The target was mitochondrial thioredoxin from Strongyloididae.

Target sequence: MNNLRRLFTLSSTLAKAYPINNIRNNNFKQIAACRYYSSEVIFTIESSEEFDEKVMNSPYPVLVDFYADWCSPCQQLGPRLEAKVSNLGGQVSLAKINVDEVGNLADEFEISAIPTILGMKNGEVISKFEGMVDDETLDRFIADIVEN

Starting binder sequence: MLFEEMLKSLSPKEREEWRERIIKAYESGSSSAYFDFKKMMRERFPGVRPEEMSKAVSRYFKEVLAEAEAEQ

A model of the two together, with the target as the first chain:
Amino acid sequence: MNNLRRLFTLSSTLAKAYPINNIRNNNFKQIAACRYYSSEVIFTIESSEEFDEKVMNSPYPVLVDFYADWCSPCQQLGPRLEAKVSNLGGQVSLAKINVDEVGNLADEFEISAIPTILGMKNGEVISKFEGMVDDETLDRFIADIVEN
Amino acid sequence: MLFEEMLKSLSPKEREEWRERIIKAYESGSSSAYFDFKKMMRERFPGVRPEEMSKAVSRYFKEVLAEAEAEQ
């Protein structure tokens, strides 16, 4: 079999005739729904009640990212956090809290600078950092809360 | 309404000083101006709900930064 023939035949005809490619299949269209994984692992907190449910009562470690849209370092750190959390297979969640939208939570945790990242486990803050950190430090921070 | 009362509570000198602090903090990536200003406003308006205060402070900061950005 030459790959060109197979490739050509397959992409237009086989995919259609076997939408299935059941192995590869209809489920590929539902890969676009990968947003469900991201929604379950990475989420924005919109209320104190949601924080209690998804963070305080979580059976898993949660990174809590206090940020604001006007905070330039927050906008640099956020995507790095999301990427690292997405690669950890659900071992840790990322809860994002916009201090402009849920200011009472920032007050409750005595947040005096952003970005501030909390490592939370079993409803307790077990670690914290403020400001930008390099990827090695960030990796260590996350590993500590996942493993401990 | 709270936003207008907050602005009226700032003297012209305070407005100029805070404007400079907000812009400088943004340029340096510091959030200290935000939290310092919010603390001052909570002291001046202690009966205001935390959510309402945060929205007013955030509006002020956003307007200052947007104006500074447009001047570039």

All structures and outcomes described here were computational predictions of the binding interface, not measurements.

## Candidate 1: K55R

With K55R, predicted binding came out about equal to that of the starting design. The starting binder could not be placed reliably on the target, so the lysine had no contacts to compare. The arginine, in binder helix 4, only grazed target D100, and the edit was not kept.

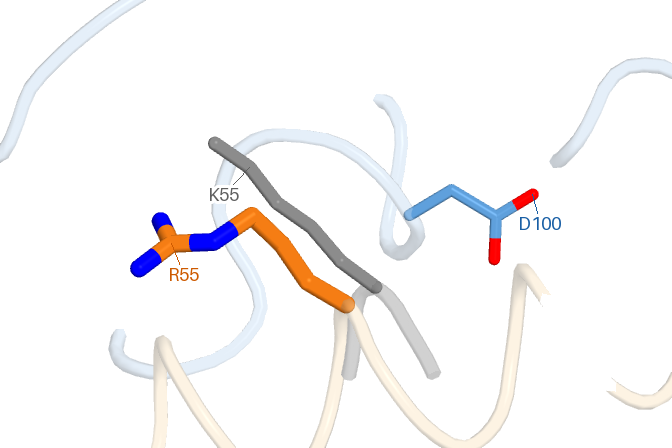
K55R beside target D100, with the old side chain in gray, the new one in orange and the target in blue. Each close-up shows one of several predicted models, with close polar atoms joined by dashes; the text counts only contacts that most of the models share.

## Candidate 2: K13E and E51N

K13E with E51N was flagged by the prediction as probably binding more tightly than the starting design. Binder E13, in helix 2, made no lasting contact. Binder N51, in helix 4, rested against target V102 and hydrogen-bonded to the backbone of G103 and N104, as well as to the N104 side chain. An amide can both donate and accept hydrogen bonds, which may suit this backbone better than a charged carboxylate, although neither edit was tested alone. Both were carried forward.

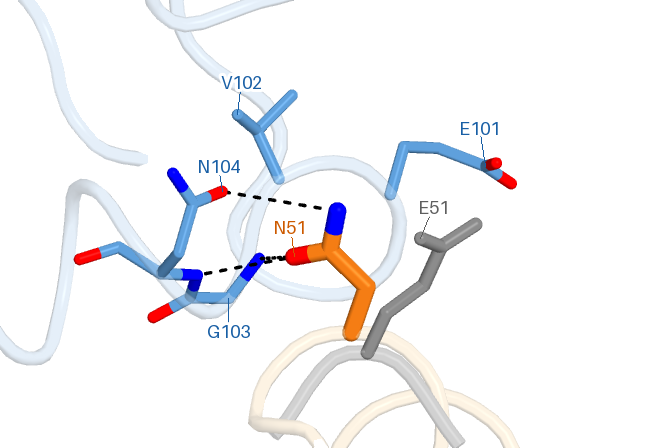
E51N with target E101, V102, G103 and N104.

## Candidate 3: S58R

Incorporating S58R was predicted to reduce affinity relative to the best design so far. The serine, in binder helix 4, had sat against target D100 and hydrogen-bonded to it. Arginine might seem a natural partner for an aspartate, but the binder's placement became uncertain, perhaps because so long a side chain had no room. The edit was dropped.

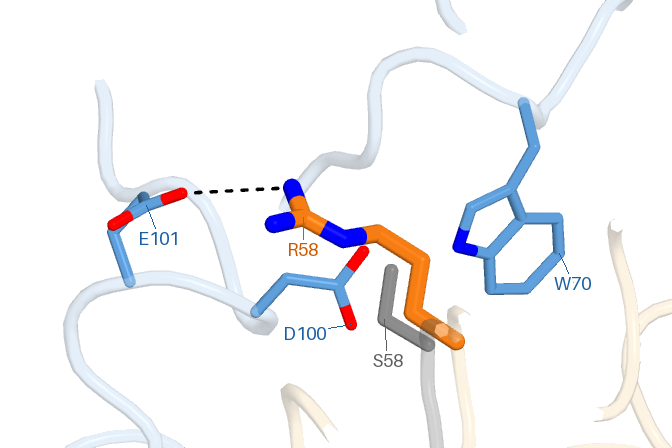
S58R with target W70, D100 and E101.

## Candidate 4: F35I and N51M

With F35I and N51M, modelled binding came out far weaker than for the best design so far. Binder F35, in helix 3, had lain across the target loop from I111 to I114, while binder N51 had hydrogen-bonded to target G103 and N104. Isoleucine lacks the broad ring and methionine lacks the amide, so either could explain why no reliable binding position emerged. Neither edit was kept.

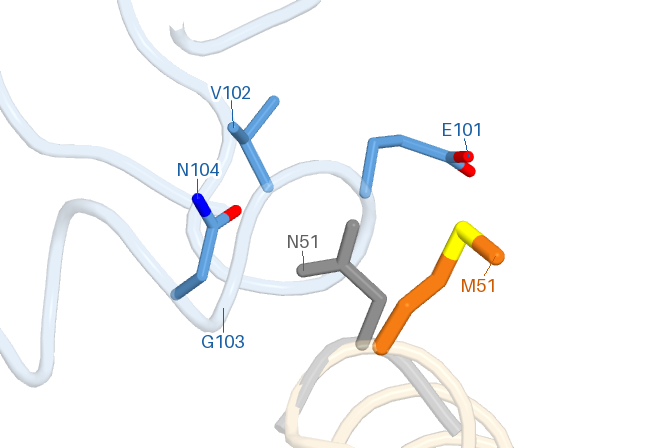
N51M laid onto the earlier design's pose, with target E101 through N104.

## Candidate 5: S31M and R42N

The prediction marked S31M with R42N as probably looser than the best design so far. In binder helix 3, S31 had touched target W70 and hydrogen-bonded to the I114 backbone, and binder R42 had formed a salt bridge with target D107. The candidate had no well-defined placement. Added bulk, the lost hydroxyl or the lost charge might each have contributed, and both edits were discarded.

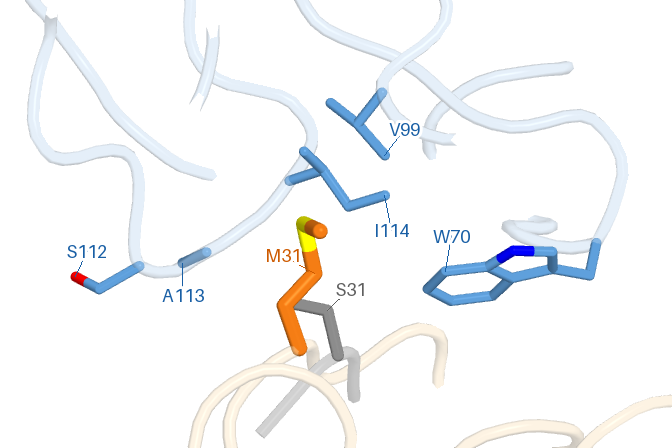
S31M laid onto the earlier design's pose, with target W70, V99 and S112 through I114.

## Candidate 6: Y34F and F35M

Introducing Y34F and F35M was expected to cut affinity sharply against the best design so far. Binder Y34, in helix 3, had packed against target W70 and V99 and hydrogen-bonded to D100. Phenylalanine removed its hydroxyl, while F35M replaced the ring on the target's I111 to I114 loop with a flexible chain. The binder no longer settled convincingly, and the pair was rejected without showing which loss mattered more.

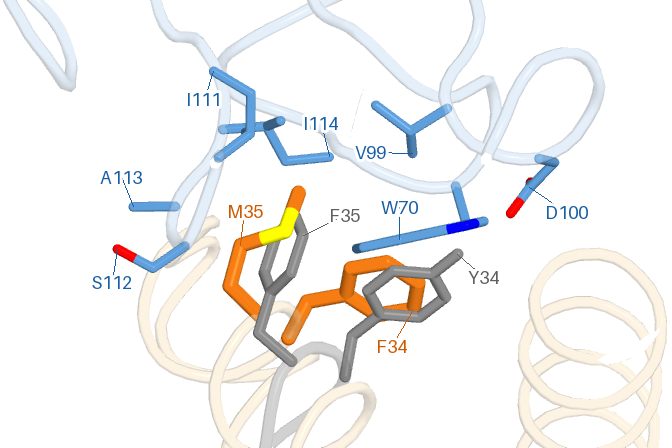
Y34F and F35M laid onto the earlier design's pose, with target W70, V99, D100 and I111 through I114.

## Candidate 7: S31V and S58N

With S31V and S58N, computed binding was much weaker than for the best design so far. Binder S31 had hydrogen-bonded to the target's I114 backbone, and binder S58 to target D100. Afterwards, no contacts could be assigned with confidence. Both replacements were larger than serine, suggesting crowding at one or both sites. The serines stayed.

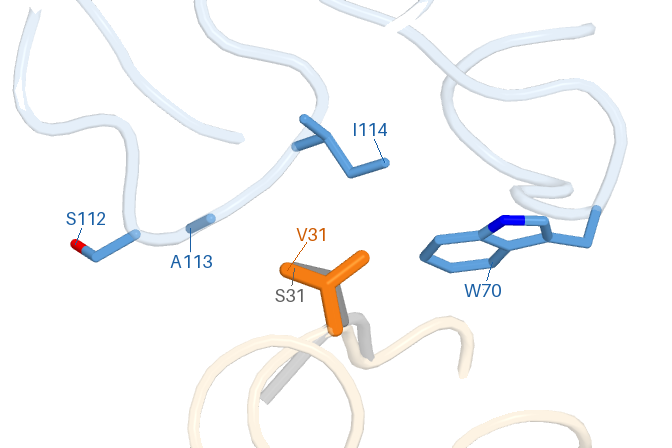
S31V laid onto the earlier design's pose, with target W70 and S112 through I114.

## Candidate 8: S58G

S58G was flagged in the prediction as probably far tighter than the best design so far. Glycine gave up the serine's hydrogen bond to target D100 and only brushed D100 and W70. Elsewhere, however, binder K55 gained a backbone-to-backbone hydrogen bond with target D100 and contact with E101, and binder F61 met target W70, although binder S31 lost its contact with that ring. Removing the side chain plausibly let helix 4 sit closer, a fit worth more than the lost bond. S58G was carried forward.

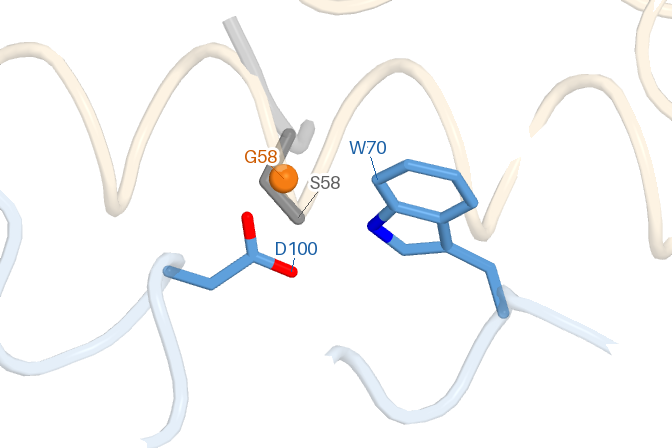
S58G with target W70 and D100.

## Candidate 9: F35M and S54N

Incorporating F35M and S54N was predicted to lower affinity greatly from the best design so far. Binder F35 had covered target I111 through I114, and S54, in binder helix 4, had rested against target D100. As in the other candidates lacking F35, the placement became unreliable. That hinted at a need for the ring, but the larger residue at binder position 54 could also have interfered. Both edits were dropped.

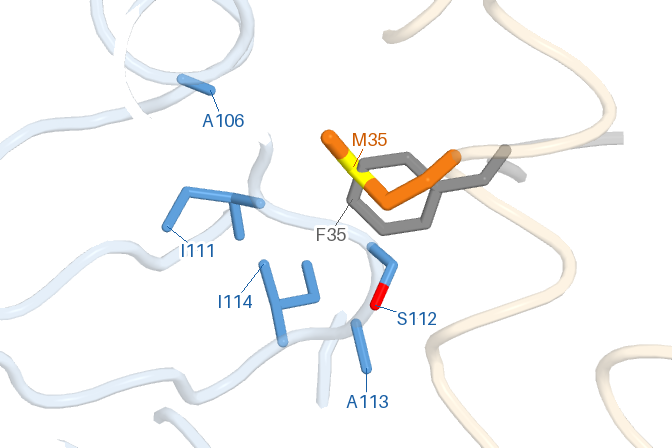
F35M with target A106 and I111 through I114.

## Candidate 10: Y34I

With Y34I, predicted binding came out far weaker than for the best design so far. The tyrosine had contacted target W70 and V99 while hydrogen-bonding to D100, and without it the binder found no dependable position. This lone edit tied the loss to binder position 34. Isoleucine is hydrophobic too, but presumably could not stand in for a flat ring tipped with a hydroxyl. Y34 was retained.

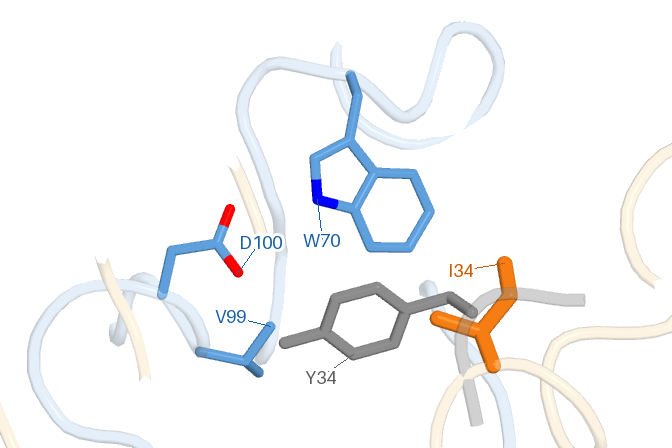
Y34I with target W70, V99 and D100.

## Candidate 11: K55S and F61L

K55S with F61L registered as probably indistinguishable from the best design so far in predicted binding. In binder helix 4, S55 kept the backbone hydrogen bond to target D100, which needs no particular side chain, but lost contact with E101. Binder L61 still lay against target W70. Binder S31 regained its contact with that tryptophan, while binder K62 lost a salt bridge to target D69. These shifts may have offset one another, and the edits were not adopted.

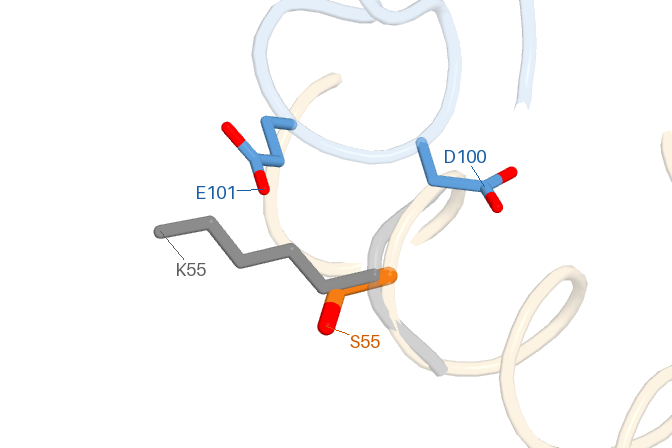
K55S with target D100 and E101.

## Candidate 12: S31R and K55Q

Adding S31R and K55Q to the best design so far was expected to reduce affinity severely. Binder S31 had nestled against target I114 and bonded to its backbone, while binder K55 had engaged target D100 and E101. The new complex was too uncertain to read. Since binder position 55 had tolerated serine, a bulky arginine at 31 seemed the likelier cause, though it was not isolated. Neither edit was kept.

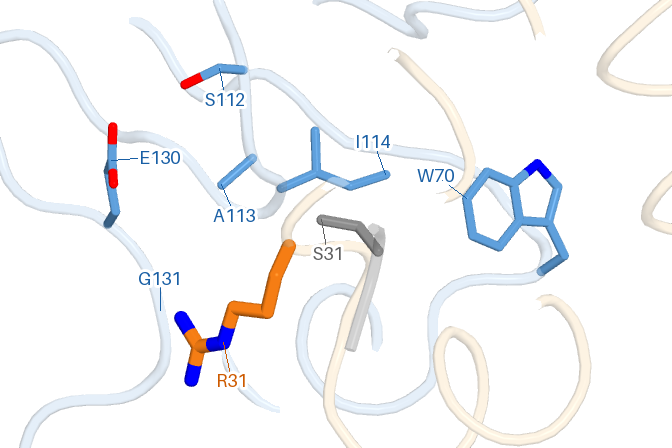
S31R with target W70, S112 through I114, E130 and G131.

## Candidate 13: S31A and R42E

With S31A and R42E, modelled binding fell far below that of the best design so far. Alanine removed the hydroxyl suited to bonding with the target's I114 backbone, and glutamate put a negative charge where arginine had paired with target D107. The binder had no clear placement. Alanine was unlikely to crowd the site, so lost polar contacts or charge repulsion were more plausible causes. Both edits were set aside.

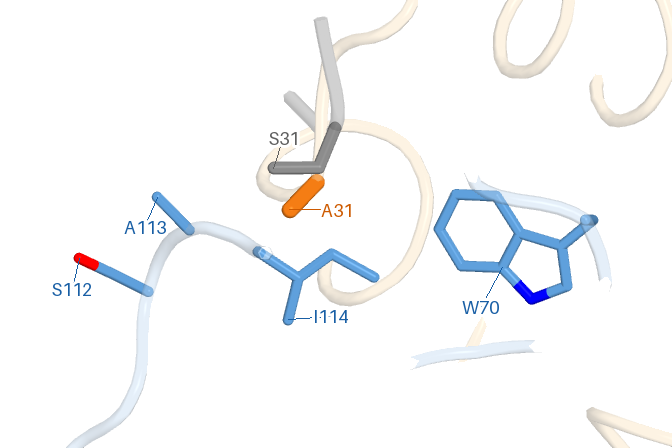
S31A with target W70 and S112 through I114.

## Candidate 14: A56Q

The prediction marked A56Q as probably no different in binding from the best design so far. Although this position lay in binder helix 4, neither alanine nor glutamine made a persistent target contact. Neighbouring side chains on a helix point in different directions, and this one probably faced away from the interface. The alanine stayed.

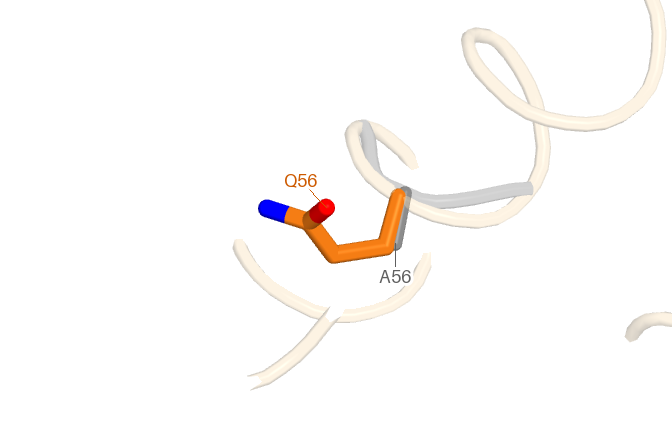
A56Q, with no target residue near enough to draw.

## Candidate 15: F45L

Incorporating F45L was predicted to leave affinity about level with the best design so far. The position sat in a binder loop, where neither side chain engaged the target consistently. Exchanging one hydrophobic residue for another there apparently mattered little to the interface, and the edit was not carried forward.

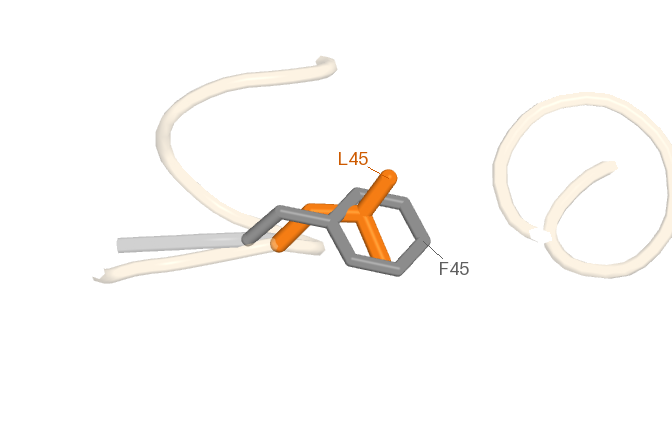
F45L, with no target residue close enough to show.

## Candidate 16: S32D and F61V

With S32D and F61V, computed binding came out stronger than for the best design so far. Position 32, in binder helix 3, had no stable target contact before or after. Binder V61 kept the packing against target W70, and binder S31 regained contact with that ring. A compact valine may have let the tryptophan fit more snugly. However, the same contact had returned in candidate 11 without a gain, so the contacts did not fully explain the result, and neither edit could take sole credit. Both were carried forward.

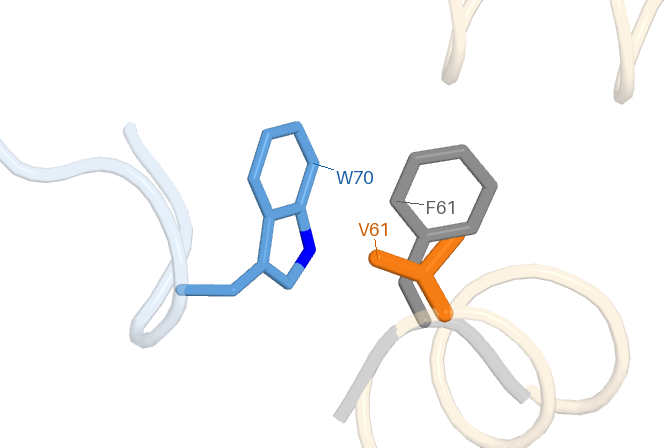
F61V with target W70.

## Candidate 17: P12E and Y26H

P12E with Y26H was flagged as probably matching the best design so far in predicted affinity. Both lay in binder helix 2, where position 12 remained without a regular target contact. Binder Y26 had only skimmed target W70, whereas histidine hydrogen-bonded to its backbone. The new bond may have merely replaced one with water, and the edits were not kept.

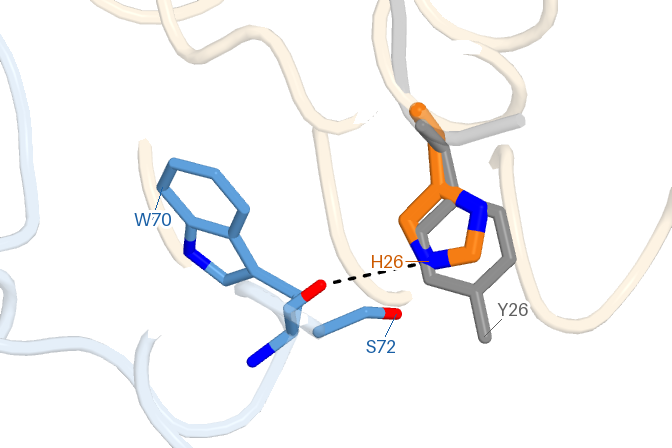
Y26H with target W70 and S72.

## Candidate 18: K55R

Introducing K55R into the best design so far was not expected to alter affinity appreciably. Arginine preserved the backbone hydrogen bond with target D100. Where lysine had simply leaned on target E101, it formed a salt bridge and a hydrogen bond to that residue's backbone. The cost of ordering a long side chain and stripping water from the charges may have cancelled the benefit. The lysine remained.

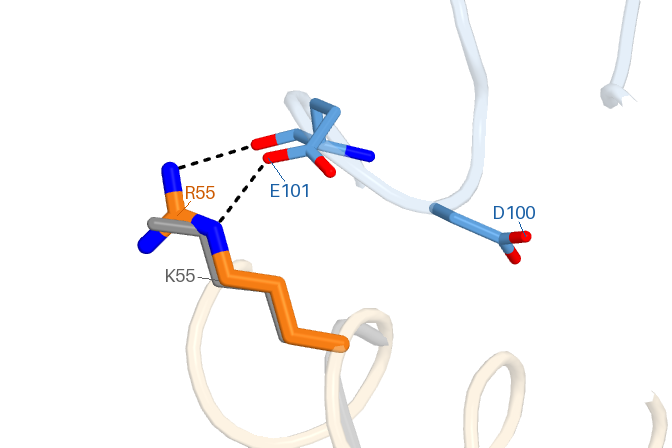
K55R with target D100 and E101.

## Candidate 19: G47D and K55R

With G47D and K55R, predicted binding came out about equal to that of the best design so far. Position 47, in a binder loop, made no sustained target contact as either residue. Binder R55 again kept the bond to target D100 and added the salt bridge and backbone hydrogen bond with E101. The result echoed K55R alone, suggesting that G47D contributed little, and neither edit was adopted.

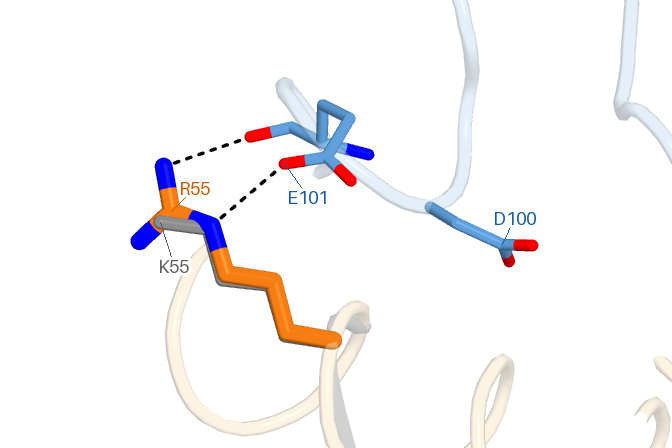
K55R beside target D100 and E101.

## What the target wanted from a binder

The best design overall was candidate 16, carrying K13E, S32D, E51N, S58G and F61V. It had a confidently modelled interface and was predicted to bind far better than the starting design.

Final binder sequence: MLFEEMLKSLSPEEREEWRERIIKAYESGSSDAYFDFKKMMRERFPGVRPNEMSKAVGRYVKEVLAEAEAEQ

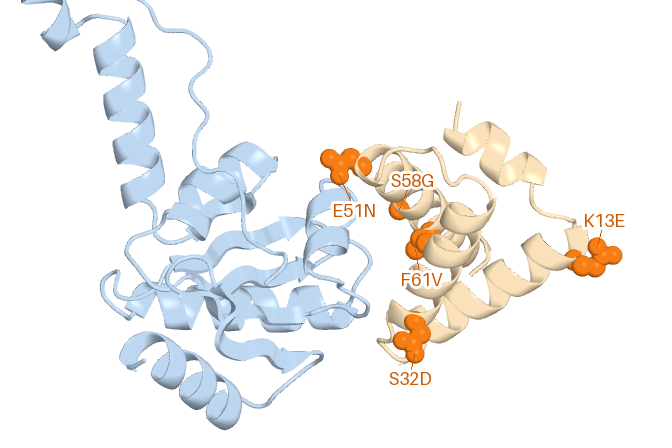
The whole final complex, with the target in pale blue, the binder in pale orange and side chains that differ from the start as orange spheres.

Binder helices 3 and 4 carried the interface. On helix 3, the predictions favored tyrosine at 34, against target W70, V99 and D100. They also favored keeping phenylalanine at 35 on the target's I111 to I114 loop, a small hydroxyl-bearing serine at 31 beside the target's I114 backbone, and a positive charge at 42, which joined binder K38 in pairing with target D107. The preferences at 31, 35 and 42 were less certain, because they rested on paired edits.

On helix 4, the predictions most clearly favored glycine at 58, apparently allowing a close approach to target D100. Around it, asparagine at binder position 51 and serine at 54 hydrogen-bonded to the target backbone between V99 and N104, and binder P50 rested on target N104. A compact hydrophobic residue at binder position 61 sufficed against target W70, while binder K62 touched that ring and paired with target D69. Binder position 55 bonded through its backbone and tolerated different side chains.

The predictions disfavored candidates that removed the binder's aromatic rings at 34 or 35, enlarged the residues at 31, 54 or 58, or gave up the amide at 51 or the positive charge at 42. Extra polar contacts from binder positions 26 and 55 brought no evident gain. Overall, they favored aromatic packing on the target's loops, with small residues where the helices came close and polar groups matched to the target's exposed backbone.